Interviewer: The target is a type 12 methyltransferase from Methylorubrum populi: MYYNTARDDCANLNMIVDEAIPDRRSLRMLEFASGYGRMTRFLAARDDRYKMTACDIHPQAVEFVSQKLKIPAFVSNSVPEKLDISGRFDCVFTLSFFTHVPLSTWFRWLEKLWSLVDVGGLLIFTTHGHVTHQLREPNIPIVDGFGFRSGSEQHDLDQDEFGTTYSLPEFVVQQIRKLPNSRIQSFREGLWFGHQDAYCILKLPN

The starting binder is a nanobody, numbered sequentially rather than by an antibody scheme: DVQLVESGGGLVQPGGSLRLSCAASESIASVSLMAWYRQGPGEQRELVAVIVSNGITDYADSVKGRFTISRDNAKNMVYLLMSNLRPEDTAVYYCNRGSGSPWGQGTQVTVSS

Computed backbone of the complex, before any changes:
Amino acid sequence: MYYNTARDDCANLNMIVDEAIPDRRSLRMLEFASGYGRMTRFLAARDDRYKMTACDIHPQAVEFVSQKLKIPAFVSNSVPEKLDISGRFDCVFTLSFFTHVPLSTWFRWLEKLWSLVDVGGLLIFTTHGHVTHQLREPNIPIVDGFGFRSGSEQHDLDQDEFGTTYSLPEFVVQQIRKLPNSRIQSFREGLWFGHQDAYCILKLPN
Amino acid sequence: DVQLVESGGGLVQPGGSLRLSCAASESIASVSLMAWYRQGPGEQRELVAVIVSNGITDYADSVKGRFTISRDNAKNMVYLLMSNLRPEDTAVYYCNRGSGSPWGQGTQVTVSS
Repeated sequence: MYYNTARDDCANLNMIVDEAIPDRRSLRMLEFASGYGRMTRFLAARDDRYKMTACDIHPQAVEFVSQKLKIPAFVSNSVPEKLDISGRFDCVFTLSFFTHVPLSTWFRWLEKLWSLVDVGGLLIFTTHGHVTHQLREPNIPIVDGFGFRSGSEQHDLDQDEFGTTYSLPEFVVQQIRKLPNSRIQSFREGLWFGHQDAYCILKLPN
Repeated sequence: DVQLVESGGGLVQPGGSLRLSCAASESIASVSLMAWYRQGPGEQRELVAVIVSNGITDYADSVKGRFTISRDNAKNMVYLLMSNLRPEDTAVYYCNRGSGSPWGQGTQVTVSS
């Protein structure tokens, strides 16, 4: 079951990318918040489809991906503006990252990840939308499309202010409209794990 | 599962107008985002317009200024008013909330002189 789930996640990503930019090969893909490479290893094995780079906050996870999986990997940062990744990507993808981000840094993370996308490229991310909210925590208050619960979930001892985040489409679309040269390429409610929403944002030329 | 039925397509001359309708089988009042997509001959399906429950809309550049998305939650309807139609707008148009439900049959729009 676990390996089957990773393949389903990769199939979701491939479908979104194929819908948006079907004719391109060797896409420079950044997987942000990649953990120990659950999806990364399968994405990297797909012929010449992606040139993978991984990024995660935990140095041990980055070491595993770089040394055991032989995939370029970098340690991220808890502060968006301090994220030090050189270059631009054809795709930036993050699964279940914005499901933990507090309001104070939510747009700052979106903006930072957007800055890493090259013209003609994609930013793909997932959120806890209406489906997740109703399924898991319907009693968490939503104000202007946003809800947050400080988590006791496992995370390192850094001063991360991560928790459990609900970002409904009305909130997310407002944030996307602040991004320069952005277009919503696709939206799928409840696509990931049967409950998380998926957004694909295309970067247009000036 | 919410079922969505598209209608209102047809044959129209360039410069003409059509209003597409999307009838939902259940209440859409709680559905935060509704969207129209289209798929032209031999092309990938693309997002055309979105409307969020708070009234915010967004459009593909190719239709901006010509198409207007709206919703009527009381009637469980979503609309796409298309004006100044061009041959490249020829496509099957689909309404969706992106839930993973199968795409419907769609409604054909053909712009031909």

Where do they meet?

Designer: Mainly at the target's helix carrying Pro169, Glu170, Val173, Gln174 and Arg177, and its strand from Arg183 to Arg188, followed by Glu189. The binder's CDR2 faces the helix, CDR3 reaches Glu189, and CDR1 and framework residues also contribute. Every structure and outcome here is a computed prediction, not a laboratory measurement.

Interviewer: Each round modifies the parent sequence, the best design so far. Is the binder predicted to be worse after L33S, in CDR1?

Designer: Yes, worse. Leu33 rests against the target's Pro169 and Phe187, whereas serine yields no reliable pose. It is probably too small and polar for that hydrophobic patch.

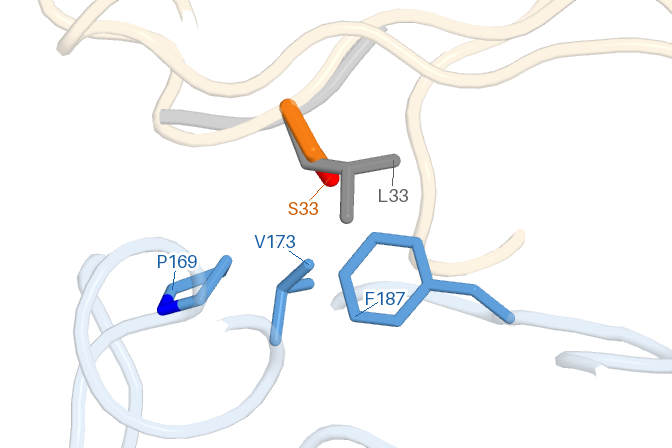
L33S overlaid on the parent pose, with the old side chain gray, the new one orange, and target Pro169, Val173 and Phe187 blue. Throughout, dashed lines are the polar contacts of just the one model drawn; the discussion ignores those that don't recur across predictions.

Interviewer: After S53K/I56V, in CDR2, how well should it bind?

Designer: Probably better, so both substitutions are kept. Ser53 only grazes the target's Glu170, while lysine lies against it, plausibly helped by their opposite charges. Position 56 moves from the target's Gln174 and Arg177 to Val173. Either change could be responsible.

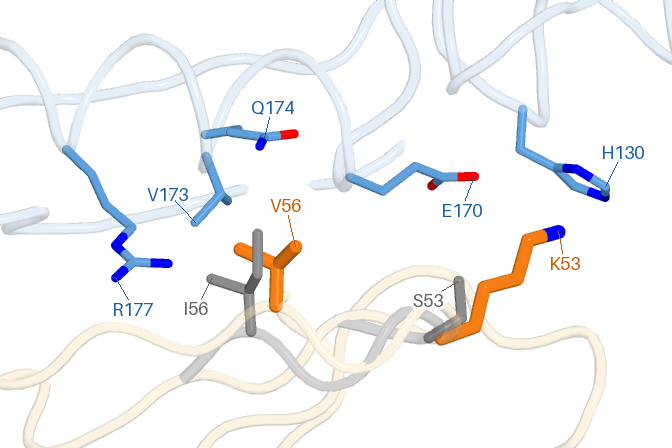
S53K/I56V with target His130, Glu170, Val173, Gln174 and Arg177.

Interviewer: Is L33D bad news for predicted binding?

Designer: Yes, very bad. Leucine's contacts with the target's Pro169 and Phe187 give way to an uncertain pose. Burying a charge there is likely costlier still than burying serine.

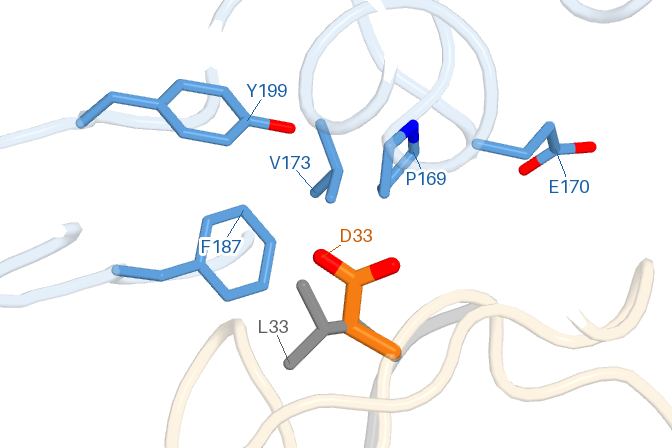
L33D overlaid on the parent pose, near target Pro169, Glu170, Val173 and Phe187.

Interviewer: Does V52R, in CDR2, improve or worsen modelled binding?

Designer: It worsens it greatly. Val52 nestles against the target's Pro169, Glu170 and Val173, and with arginine no convincing placement emerges. Despite the nearby acid, there seems to be too little room.

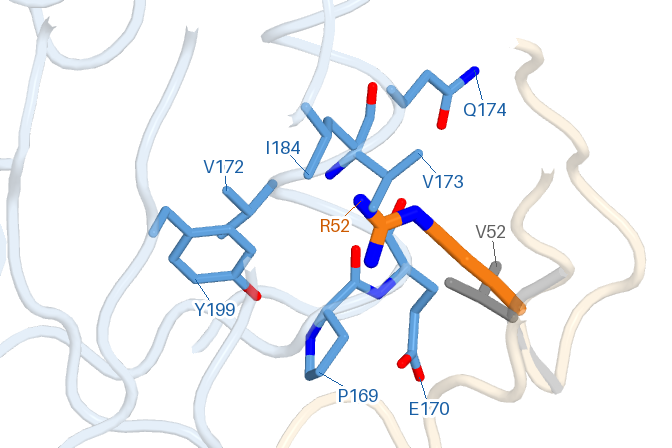
V52R overlaid on the parent pose, near target Pro169, Glu170 and Val173.

Interviewer: Should T57V, also in CDR2, let it engage more strongly?

Designer: No, about as strongly, by prediction, so threonine stays. Both residues hydrogen-bond to the target's Arg177 through their backbone, which suggests the hydroxyl is dispensable.

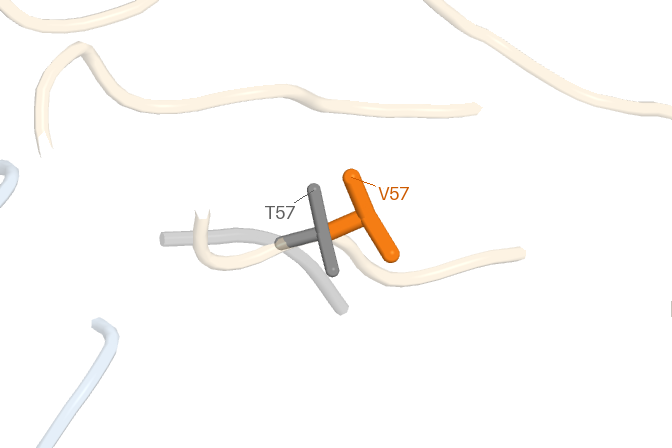
T57V, with no target residue close enough to draw.

Interviewer: Is V52T expected to make it a worse binder?

Designer: No, a far better one, and it joins the parent sequence. Threonine keeps the target's Pro169 and Glu170 but lets go of Val173. The binder's Val56 gains Glu170, and its Ser32 leaves Pro169. A valine-sized residue with a hydroxyl may suit this partly polar spot, though the contacts don't explain so large a gain.

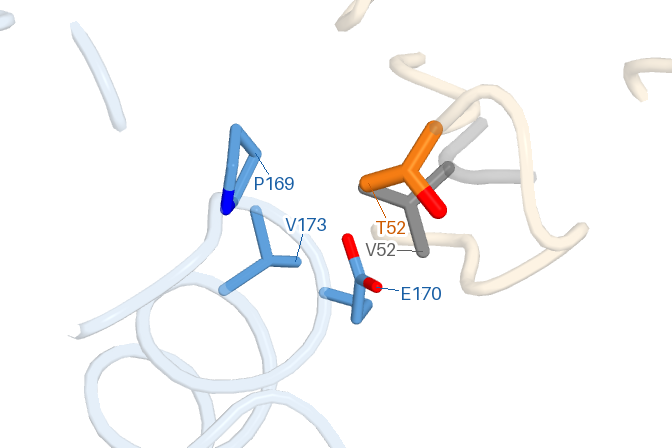
V52T with target Pro169, Glu170 and Val173.

Interviewer: How well should it bind after L33F?

Designer: Probably better, so phenylalanine is carried forward. Leucine at this stage contacts just the target's Phe187, as does its replacement, while the binder's Thr52 regains Val173. The broader ring may fill the hydrophobic space more fully.

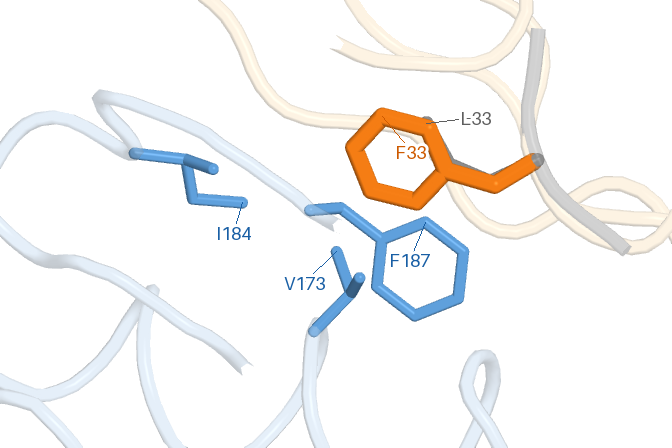
L33F with target Val173, Ile184 and Phe187.

Interviewer: Is G98Q/S101A, in CDR3, bad news in the predictions?

Designer: Neither good nor bad, and the pair isn't kept. Gly98 hardly reaches the target's Phe187, whereas glutamine lies against it and Arg188. Position 101 has no lasting contact either way. The binder's Ser32, Phe33 and Gln44 add contacts, but Ser99 loses a backbone hydrogen bond to the target's Arg188. More contact need not mean a better design.

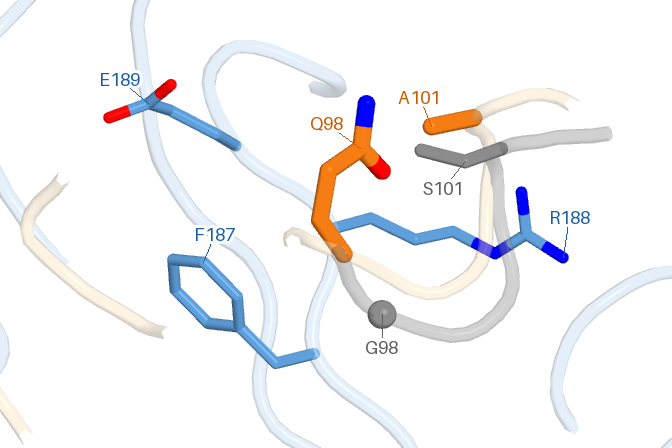
G98Q/S101A with target Phe187, Arg188 and Glu189.

Interviewer: Does V31I, in CDR1, improve or worsen things?

Designer: Neither; predicted binding looks unchanged, and valine stays. Neither residue touches the target consistently, so the extra carbon presumably has nothing to meet.

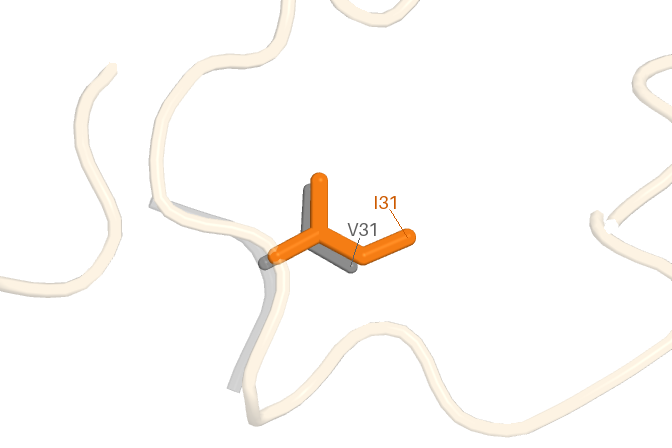
V31I, with no target residue near enough to show.

Interviewer: Will V56A/T57S strengthen the modelled interaction?

Designer: No, it becomes much weaker. Val56 covers the target's Glu170, Val173 and Gln174, while alanine reaches only Glu170. Position 57 loses its backbone hydrogen bond and merely brushes the target's Arg177. Trimming both may loosen CDR2's hold on the helix, but their shares can't be separated.

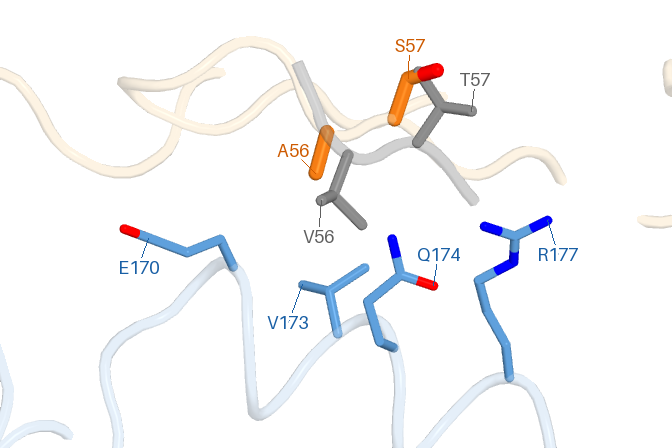
V56A/T57S with target Glu170, Val173, Gln174 and Arg177.

Interviewer: Is the binder predicted to be worse after F33L/V56A?

Designer: Yes, far worse, and the pose moves. Leucine keeps the target's Phe187 and adds Pro169, but alanine gives up valine's packing and only skims Gln174 and Arg177. The binder's Ser32 loses its hydrogen bond to the target's Glu189, Gln44 leaves Pro22, and Thr52 leaves Pro169. Leucine already trailed phenylalanine, and alanine probably adds to the loss.

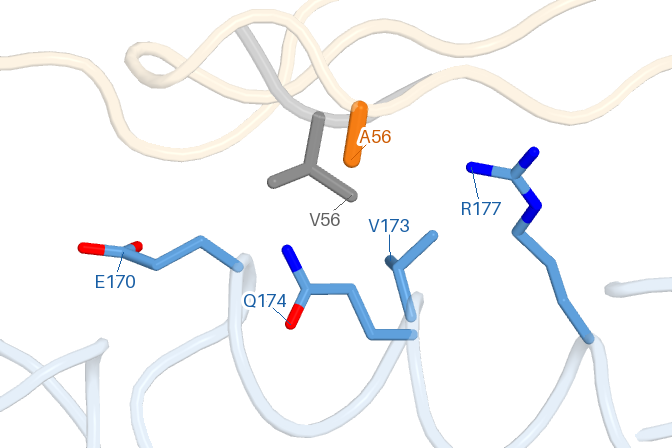
The V56A substitution with target Glu170, Val173, Gln174 and Arg177.

Interviewer: And how well should it bind after F33Y?

Designer: Probably far less well. Phenylalanine sits against the target's Phe187, but tyrosine leaves the pose unresolved. Its only addition is a hydroxyl, which may be crowded or buried without a partner.

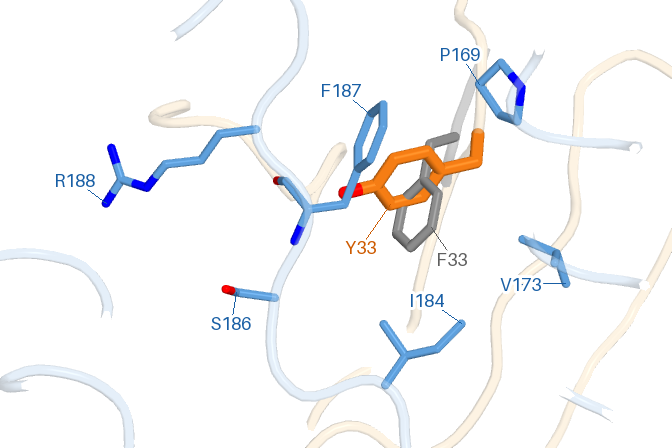
F33Y overlaid on the parent pose, near target Pro169, Val173, Ile184 and Phe187.

Interviewer: Is T57Y bad news for expected binding?

Designer: No, nor good news, so threonine remains. The backbone hydrogen bond to the target's Arg177 persists, as it does with valine. Even a large side chain apparently has room here.

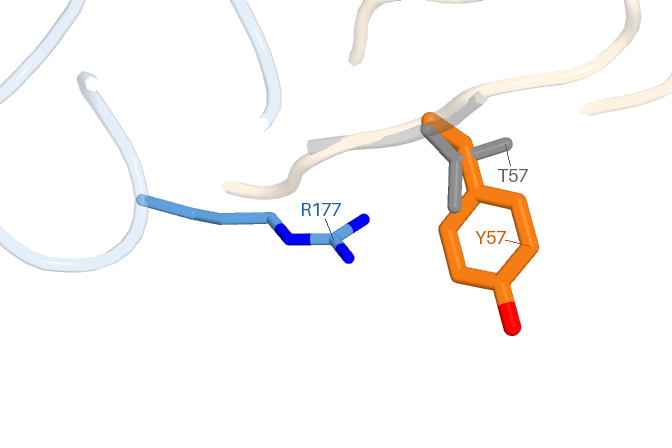
T57Y with target Arg177.

Interviewer: Does S32L, in CDR1, help or harm predicted binding?

Designer: It harms it severely. Ser32 sits against the target's His130 and hydrogen-bonds to Glu189, while leucine produces no dependable pose. Its side chain cannot make that bond and may be too bulky.

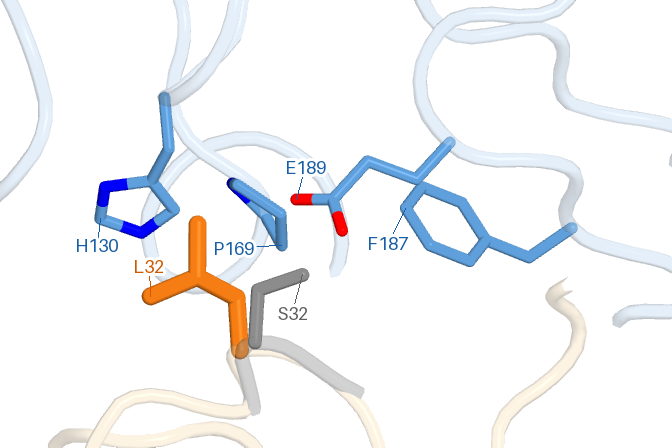
S32L overlaid on the parent pose, near target His130, Pro169, Phe187 and Glu189.

Interviewer: Should S99D, in CDR3, make it engage more strongly?

Designer: No, the predicted strength is similar, and serine stays. Ser99 hydrogen-bonds to the target's Phe187 backbone and to Arg188, whereas aspartate holds no stable contact. Meanwhile the binder's Ser32 gains the target's Pro169, and Gln44 bonds to the backbone of Glu19 and Ala20, which may compensate.

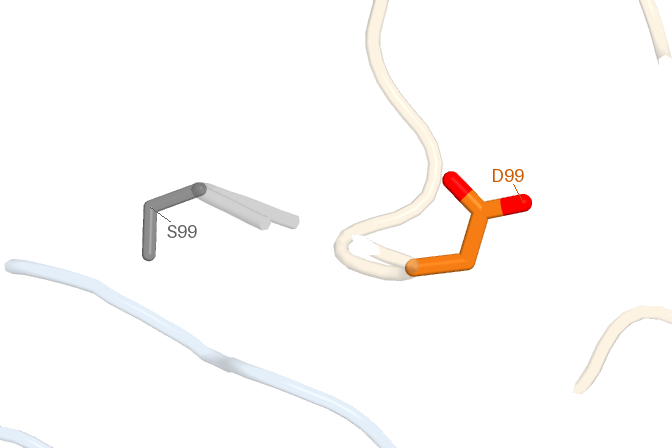
S99D, with the parent overlaid on the variant's pose and no target residue close enough to draw.

Interviewer: Is the binder expected to be worse after D58N, in CDR2?

Designer: Yes, worse. Asp58 lies against the target's Arg177, and asparagine keeps that contact while adding Val173 and Ile184. The binder's Ser32 gains Pro169, and Ser99 trades a backbone hydrogen bond to Arg188 for packing. Losing the negative charge beside Arg177 may be the cost, although no salt bridge is modelled there.

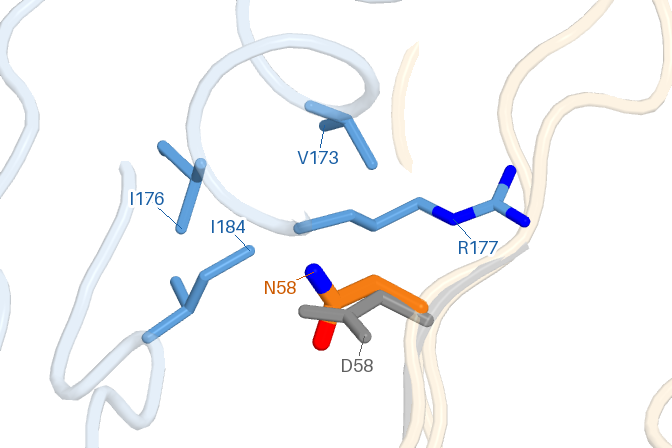
D58N with target Val173, Ile176, Arg177 and Ile184.

Interviewer: Which design comes out best overall?

Designer: The one carrying L33F/V52T/S53K/I56V, with a confidently modelled interface and far better predicted binding than the start: DVQLVESGGGLVQPGGSLRLSCAASESIASVSFMAWYRQGPGEQRELVAVITKNGVTDYADSVKGRFTISRDNAKNMVYLLMSNLRPEDTAVYYCNRGSGSPWGQGTQVTVSS

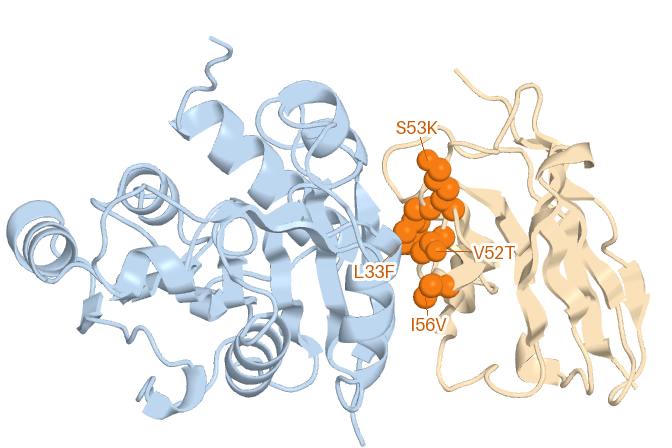
The final complex, with the target pale blue, the binder pale orange and the substituted side chains as orange spheres.

Interviewer: What does this target want from a binder?

Designer: The predictions favor a hydrophobic residue at binder position 33 against the target's Phe187, with phenylalanine the best tried. They favor threonine at 52 against the helix, serine at 32 beside His130 and Glu189, and aspartate at 58 near Arg177. Lys53 and Val56 are favored as a pair. Position 57 bonds through its backbone and accepts valine or tyrosine, while the changes tried at 31, 98, 99 and 101 make little difference.

The binder's Glu46 and Arg97 form salt bridges with the target's Arg183 and Glu189 respectively, and its Gln44, Leu47 and Asn54 add packing, though none of these is varied.

The predictions argue against polar or charged groups at 33, even tyrosine's hydroxyl, and against bulky replacements at 32 or 52. Alanine at 56 also looks risky, since both variants containing it fare far worse, though neither tests it alone.